Researcher: The target is a peptidase S24/S26A/S26B/S26C domain-containing protein from Pseudomonadota.

Target sequence: MPFASAVTYFQEHDLDLNRYLQPHPLSTYFLRMEGNALSSAGICSGDILVVDRSRNAAPGCLIIAELNGELLARRLLFKGKHPLLGTDNPQSPPCPLREDDSFAVWGVVTSVIRKLL

Starting binder sequence: SRVYNALLMPKKSSSDGDSRIRPVMPPLEPGRRYVAITESGRRIPFTTDANGEFEVDVEPNEPVRIEPAD

Backbone model:
């Protein structure tokens, strides 16, 4: 038998980016980040955020927050039971949600996609 | 069968402040009939114009699935 057996090298098993990025494709949305408010979290203006609306947010997740009717990308944080929205920027402390705010998690950001060219 | 998940936003809302999230618009064919299906199950037929643009009446921040009408 010749040495025609396959050469094994490190790789992800049959990478399919649609399957990799969308484990729940019926609840997955692609949104574009505009502005640099999240640059300290490694997210730049023009990046595509992969958002799963079926996923429950946990402390520390990056989310799309629906705050007073407006959608924003933010880090979900807690001080005790009190939620805060952050940007990971040390010069902009996390902002506690106020009692009169209308707040919901629109979806959880699971991936960031950036084209460099 | 092309099904698109989409968040639809009013064209004029971006002047209200620095919105940080914008939709990635689906690549719909111009002049074609589609159906937008809301999370509540409402089905809203529409036709794209010559530029592939359209308007549908959904609740604010309510996402839709979009599929061709047959």
């Amino acid at each position: 038998m010749p040495f025609a057996s396959a050469v094994t090298y490190f790789q992800e098993h049959d990478l399919d980016l649609n399957r990799y990025l969308q484990p729940h494709p019926l609840s997955t949305y692609f949104l574009r980040m505009e502005g640099n408010a999240l640059s300290s979290a490694g997210i730049c203006s023009g990046d595509i955020l992969v958002v799963d609306r079926s996923r429950n947010a946990a402390p520390g997740c990056l989310i799309i927050a629906e705050l007073n009717g407006e959608l924003l990308a933010r880090r979900l944080l807690f001080k005790g039971k009190h939620p805060l929205l952050g940007t990971d920027n040390p010069q902009s402390p996390p902002c506690p949600l106020r009692e009169d705010d209308s707040f919901a998690v629109w979806g959880v950001v699971t991936s960031v996609i950036r084209k460099l060219l | 069968s092309r099904v698109y998940n989409a968040l639809l936003m009013p064209k004029k809302s971006s002047s209200d402040g620095d919105s940080r999230i914008r939709p990635v618009m689906p690549p719909l064919e111009p002049g074609r009939r589609y159906v937008a299906i809301t999370e509540s199950g409402r089905r809203i037929p529409f036709t794209t114009d010559a530029n592939g643009e359209f308007e549908v009446d959904v609740e604010p921040n309510e996402p839709v699935r979009i599929e061709p009408a047959d």

Modeller: Every structure and binding outcome here comes from computation, not from experiment.

Researcher: The first candidate is R22→T. Binder R22, on a strand, pairs backbones with target R32 and forms a salt bridge with target E34 while lying against it. Does the binder attach better?

Modeller: No, it is predicted to attach about as before, so the change is dropped. Threonine keeps the backbone pairing and hydrogen-bonds to target E34, and binder I21 picks up target M33. The charge seems dispensable when a polar group replaces it.

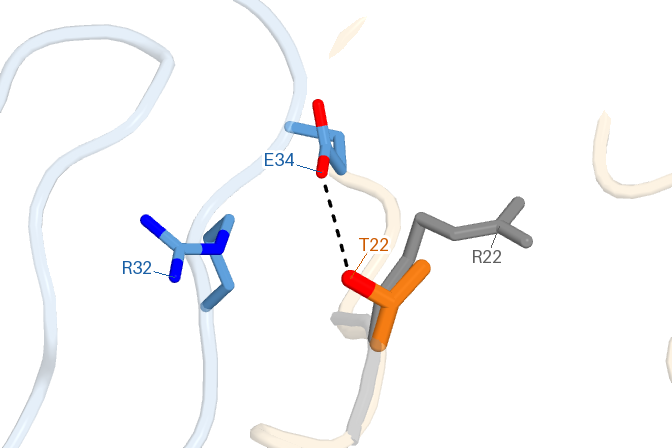
Binder R22→T beside target R32 and E34, with the old side chain gray, the new one orange and target residues blue. Each close-up shows one of several predicted models, with close polar atoms joined by dashes; the text goes by what most predictions agree on, which may be fewer bonds.

Researcher: Next come R20→N, I21→V and V24→I together. Binder R20, in a loop, pairs backbones with target E34. Binder I21 sits against target L31, I64, L71 and L72, and binder V24 against target F30, L31 and R32. Is affinity enhanced over the starting design?

Modeller: Yes, predicted affinity is enhanced, and this becomes the best design so far. Binder N20 keeps the pairing and adds one with target L71, rests on target L72 and A73, and hydrogen-bonds to the A73 backbone. Binder V21 gives up target L72, while binder I24 extends to target I48. Binder L7 also gains target L71, and binder D18 and S19 reach target E70. The loop probably seats more closely, though no single change can take the credit.

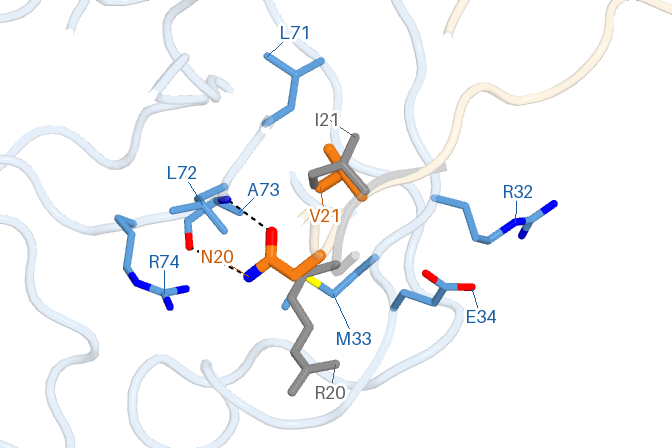
Binder I21→V and R20→N among target R32, M33, E34 and L71 to R74.

Researcher: Binder N61, on a strand, hydrogen-bonds to target E66 and the backbone of target G69, touches target E66 and L71, and bonds through its own backbone to target W106. With N61→S, is binding kept, gained or lost?

Modeller: The model expects a loss, so asparagine stays. Serine retains the hydrogen bonds to target E66 and W106, but loses the G69 bond and the packing. It is probably too short to span this site.

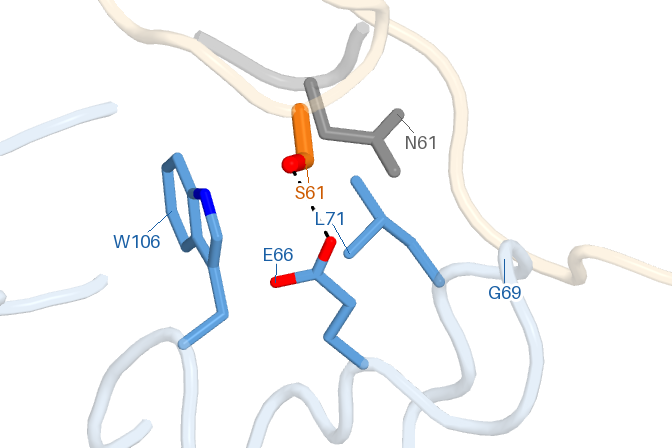
Binder N61→S with target E66, G69, L71 and W106.

Researcher: Now N20→G, I24→P and E39→Y. Binder N20 links target E34 with L71 to A73, binder I24 covers target F30 to R32 and I48, and binder E39 forms a salt bridge with target R53. Do these strengthen or weaken the complex?

Modeller: They weaken it greatly in the prediction and are discarded. The binder cannot be placed reliably, so there are no new contacts to read. Stripping a side chain, constraining a loop and removing a charge may each contribute.

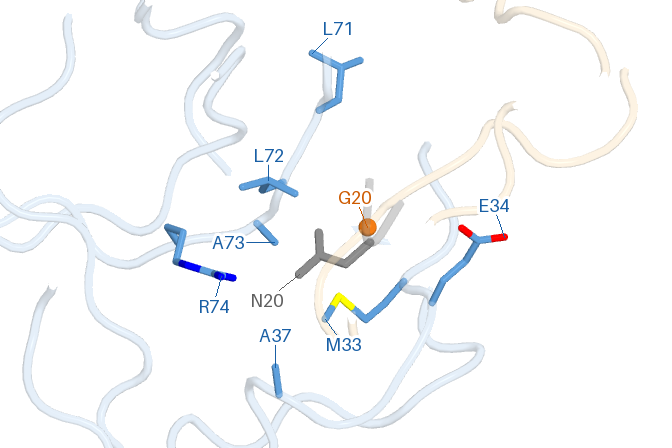
Binder N20→G near target M33, E34, A37 and L71 to R74.

Researcher: Binder T48 is on a strand and has no lasting contact with the target. Does T48→A lose affinity?

Modeller: No, it gains predicted affinity and becomes the best design so far. Alanine makes no lasting contact either, so the contacts don't explain the gain. An effect on the binder's own fold is possible.

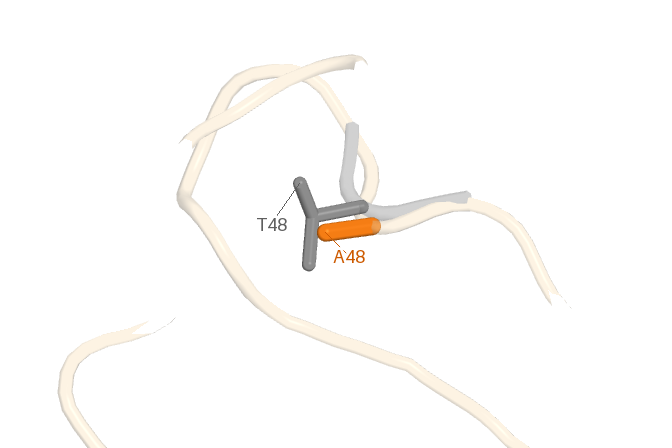
Binder T48→A, with no target residue near enough to draw.

Researcher: Binder K11, in a loop, also lacks a consistent target contact. Is K11→R a better binder than the best design so far?

Modeller: No, they are predicted to be on par, and lysine stays. Arginine keeps the positive charge and likewise finds no regular partner, which probably explains the indifference.

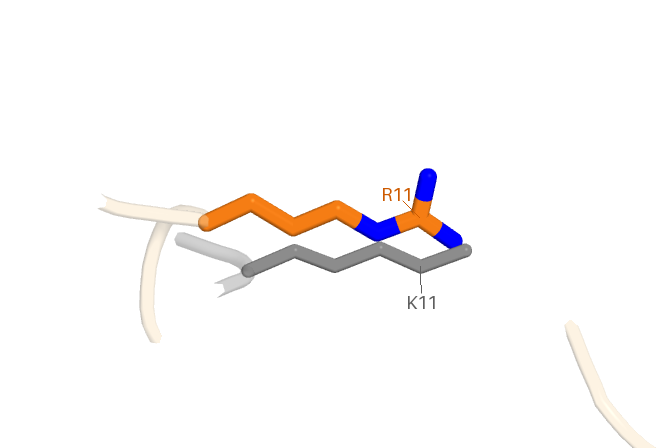
Binder K11→R, with no target residue in drawing range.

Researcher: What about N20→G alone? Binder N20 now rests on target M33, L72 and A73, pairs backbones with target E34 and L71, and hydrogen-bonds to the A73 backbone. Does the binder attach better?

Modeller: No, it is predicted to attach less well, so N20 is retained. Of those contacts, glycine keeps only the E34 pairing. Binder D18 and S19 lose their hydrogen bonds to target E70, and D18 moves to target N36 and A37. Asparagine apparently holds the surrounding loop in place, while flexible glycine lets it drift. The loss is smaller than with the earlier triple change, suggesting that I24→P, E39→Y or both added harm there.

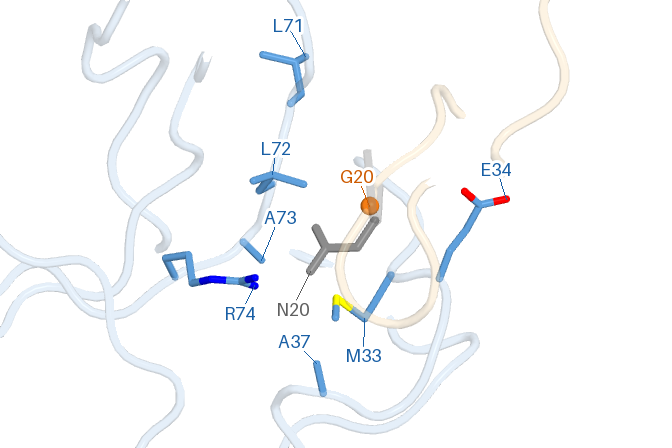
Binder N20→G with target M33, E34, A37 and L71 to R74.

Researcher: Take N61→V. Binder N61 hydrogen-bonds to target E66, G69 and W106 and touches target L71. Is affinity enhanced?

Modeller: No, computed affinity is diminished, and the change is dropped. Valine lies against target E66 and L71 and keeps its backbone bond to target W106, but its side chain cannot hydrogen-bond. Together with serine, this suggests the site needs both reach and polarity. Neither replacement bonds to target G69.

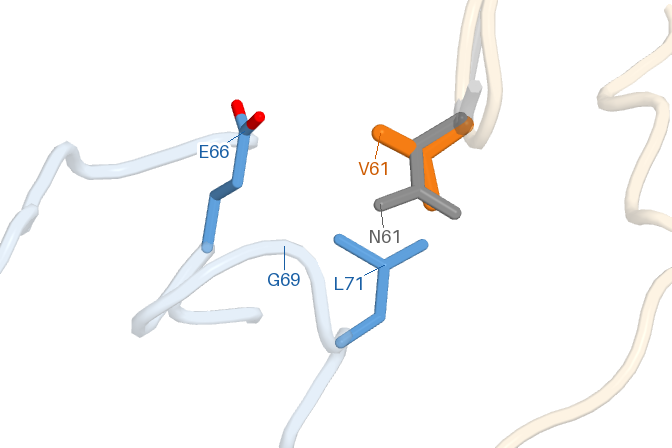
Binder N61→V beside target E66, G69 and L71.

Researcher: Binder S19, in a loop, hydrogen-bonds to target E70 through both backbone and side chain. It also touches target L71 and bonds to its backbone. Does S19→R keep, gain or lose binding?

Modeller: It is predicted to lose binding, so serine stays. Arginine forms a salt bridge with target E70, but serine's contacts disappear. Its binder neighbours suffer too: D18 loses its bond to target E70, N20 its pairing with target L71, and V21 its contact with target I64. A small hydroxyl group probably lets the loop lie close in a way that a long charged chain cannot.

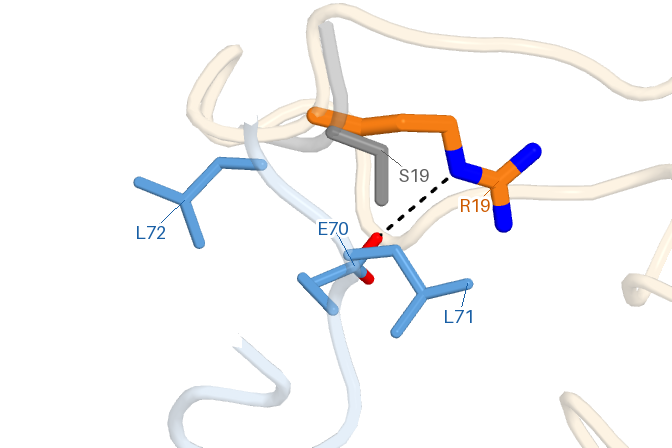
Binder S19→R with target E70, L71 and L72.

Researcher: Next door, binder D18 hydrogen-bonds to target E70 through its backbone. Does D18→P strengthen or weaken the complex?

Modeller: It does neither in the model and is not carried forward. Proline has no backbone NH to donate and leans on target E70 instead. Either that compensates or the bond matters little.

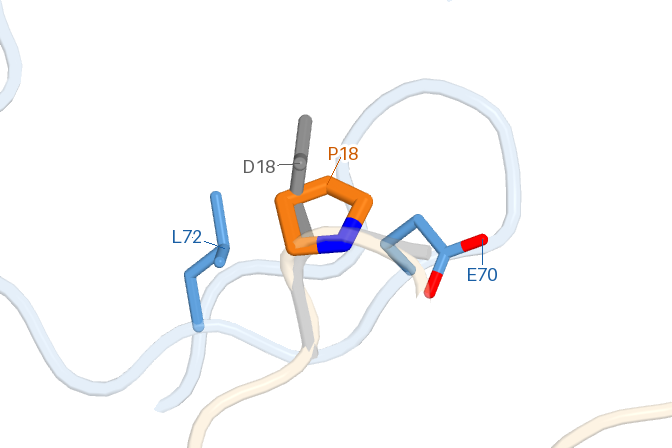
Binder D18→P near target E70 and L72.

Researcher: This candidate combines R22→K, E39→K and P63→I. Binder R22 and E39 form salt bridges with target E34 and R53 respectively, and binder P63, on a strand, rests against target Y29, R53 and W106. Is affinity lost?

Modeller: Yes, predicted affinity is lost, and none is kept. Binder K22 holds its backbone pairing and touches target E34 without a salt bridge, binder K39 has no stable partner, and binder I63 meets the same residues as proline. Binder I24 gains a backbone pairing with target F30, but binder N5 loses its bonds to target P25 and T28, and binder L7 leaves target L31. Placing a positive charge near target R53 is a plausible cause, though it isn't isolated.

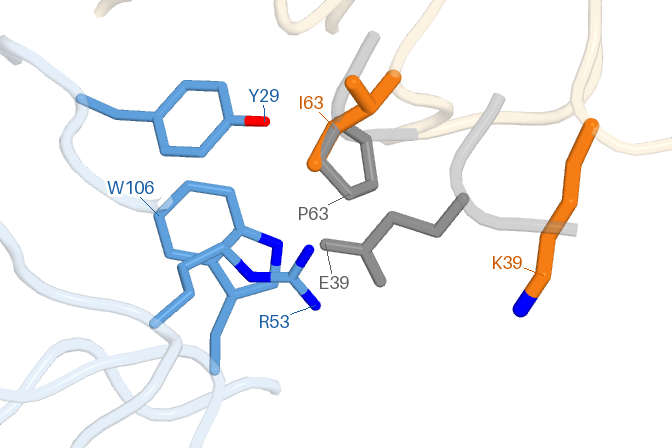
Binder P63→I and E39→K with target Y29, R53 and W106.

Researcher: Binder L8 lies on a strand without a persistent target contact. Does L8→I make a better binder?

Modeller: Yes, it is the better binder by prediction, and the best design so far. Isoleucine has no persistent contact either, but binder K12 gains a salt bridge with target E70, while binder P63 loses target W106. Beta-branched residues suit strands, so it may act indirectly by positioning the following loop.

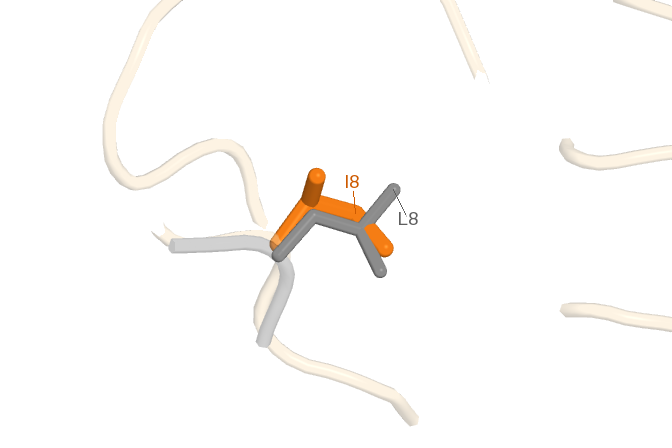
Binder L8→I, with no target residue close enough to show.

Researcher: Binder P63 now sits against target Y29 and R53. After P63→Y, does the binder attach better?

Modeller: No, it is predicted to attach far less well, so proline remains. Tyrosine touches both residues and also target W106, but binder N61 loses its backbone bond to W106, and binder K12 loses its salt bridge. The large ring may push the binder out of position, or proline's rigidity may be missed.

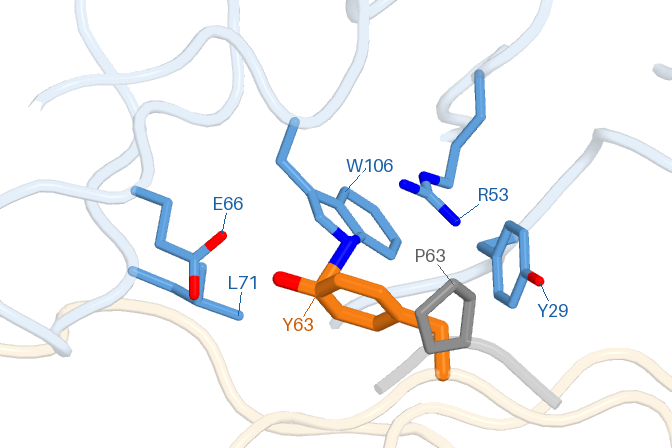
Binder P63→Y among target Y29, R53, E66, L71 and W106.

Researcher: Consider N5→R, G17→I and V21→D. Binder N5 hydrogen-bonds to the backbones of target P25 and T28 and touches target Y29. Binder G17 only grazes target E70, and binder V21 nestles against target L31, I64 and L71. Is affinity enhanced?

Modeller: No, predicted affinity is sharply diminished, and the candidate is discarded. No dependable bound arrangement emerges. Burying aspartate in a hydrophobic patch is a likely cost, as is replacing asparagine's hydrogen bonds, but the effects cannot be separated.

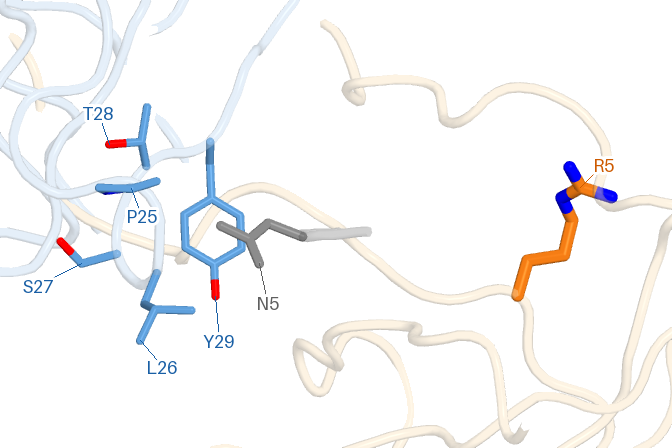
Binder N5→R, overlaid on the earlier design's pose, beside target P25 to Y29.

Researcher: Then L7→K, R22→L and V64→I. Binder L7 lies against target L31, L71 and W106. Binder R22 pairs with target R32 and forms a salt bridge with target E34, and binder V64 just brushes target Y29. Is binding kept, gained or lost?

Modeller: A large loss is expected, so all are dropped. Binder K7 makes no lasting contact, binder L22 keeps the pairing and packing without the salt bridge, and binder I64 still only brushes target Y29. Binder E39, P63 and R65 gain target Y29, W106 and L26 respectively, but binder N5, M9 and K12 lose target P25, L71 and E70. Since threonine was tolerated at binder position 22, I suspect the lysine facing a hydrophobic surface, although leucine also lacks threonine's hydrogen bond.

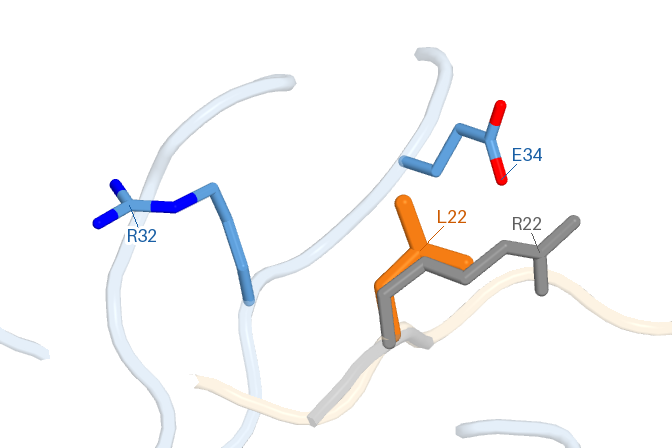
Binder R22→L with target R32 and E34.

Researcher: Binder D18 now simply leans on target E70. Does D18→S strengthen or weaken the complex?

Modeller: Neither, by prediction, and aspartate stays. Serine makes the same contact. Along with the proline result, this suggests the side chain here matters little.

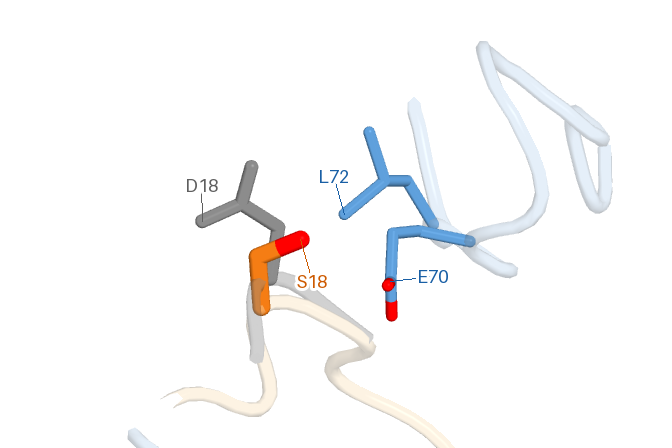
Binder D18→S next to target E70 and L72.

Researcher: Binder E67, on a strand, has no regular target partner. Does E67→Q lose affinity?

Modeller: No, predicted affinity is preserved, and the change is not adopted. Glutamine has no regular partner either, so this charge appears unimportant to the interface.

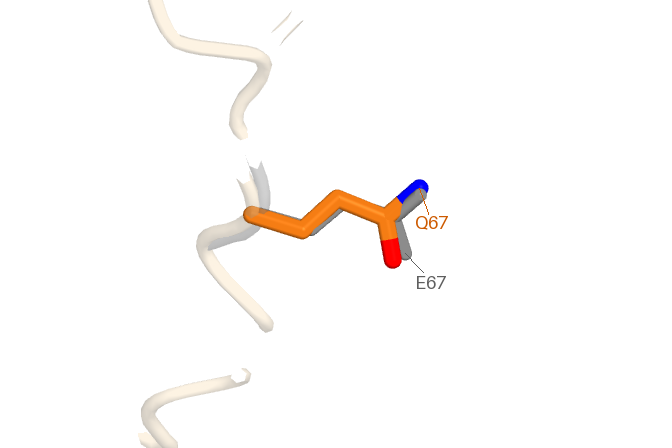
Binder E67→Q, with no target residue nearby to draw.

Researcher: Which design is best overall?

Modeller: The one carrying L8→I, R20→N, I21→V, V24→I and T48→A. It is predicted to bind far better than the start, with a confidently modelled interface.

Final binder sequence: SRVYNALIMPKKSSSDGDSNVRPIMPPLEPGRRYVAITESGRRIPFTADANGEFEVDVEPNEPVRIEPAD

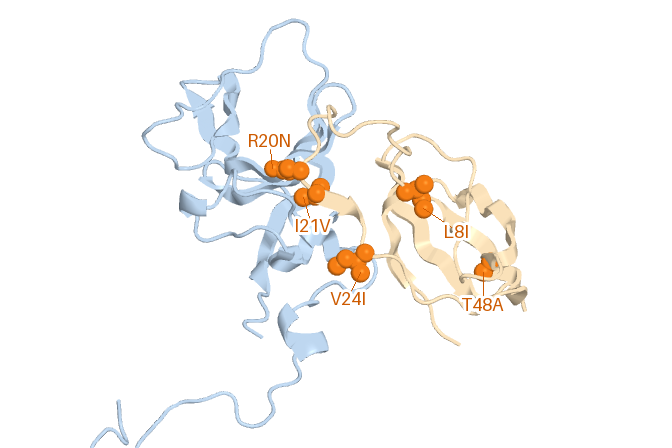
The whole final complex, with the target pale blue, the binder pale orange and side chains that differ from the start as orange spheres.

Researcher: What does this target want from a binder?

Modeller: The predictions favor hydrophobic side chains at binder positions 7, 21 and 24, covering the surface around target L31, I48, I64, L71 and W106. Around these, they favor compact polar residues: binder S19 and N20 against target E70 to A73, and binder N61 reaching target E66 and G69. Binder N5 bonds to the backbone of target P25 and T28, though it was never changed alone.

Binder position 22 pairs backbones with target R32 and accepts arginine or threonine beside target E34. Proline is preferred at binder position 63, and binder K12 and E39 complement target E70 and R53. Binder positions 11, 18 and 67 tolerate the changes tried, while I8 and A48 help without lasting target contact.

The predictions argue against glycine at binder position 20, serine or valine at 61, and bulky replacements at 19 or 63, even when these add a new contact. Less certainly, because those changes came in groups, they also disfavor charges on the hydrophobic surface or a positive charge facing target R53.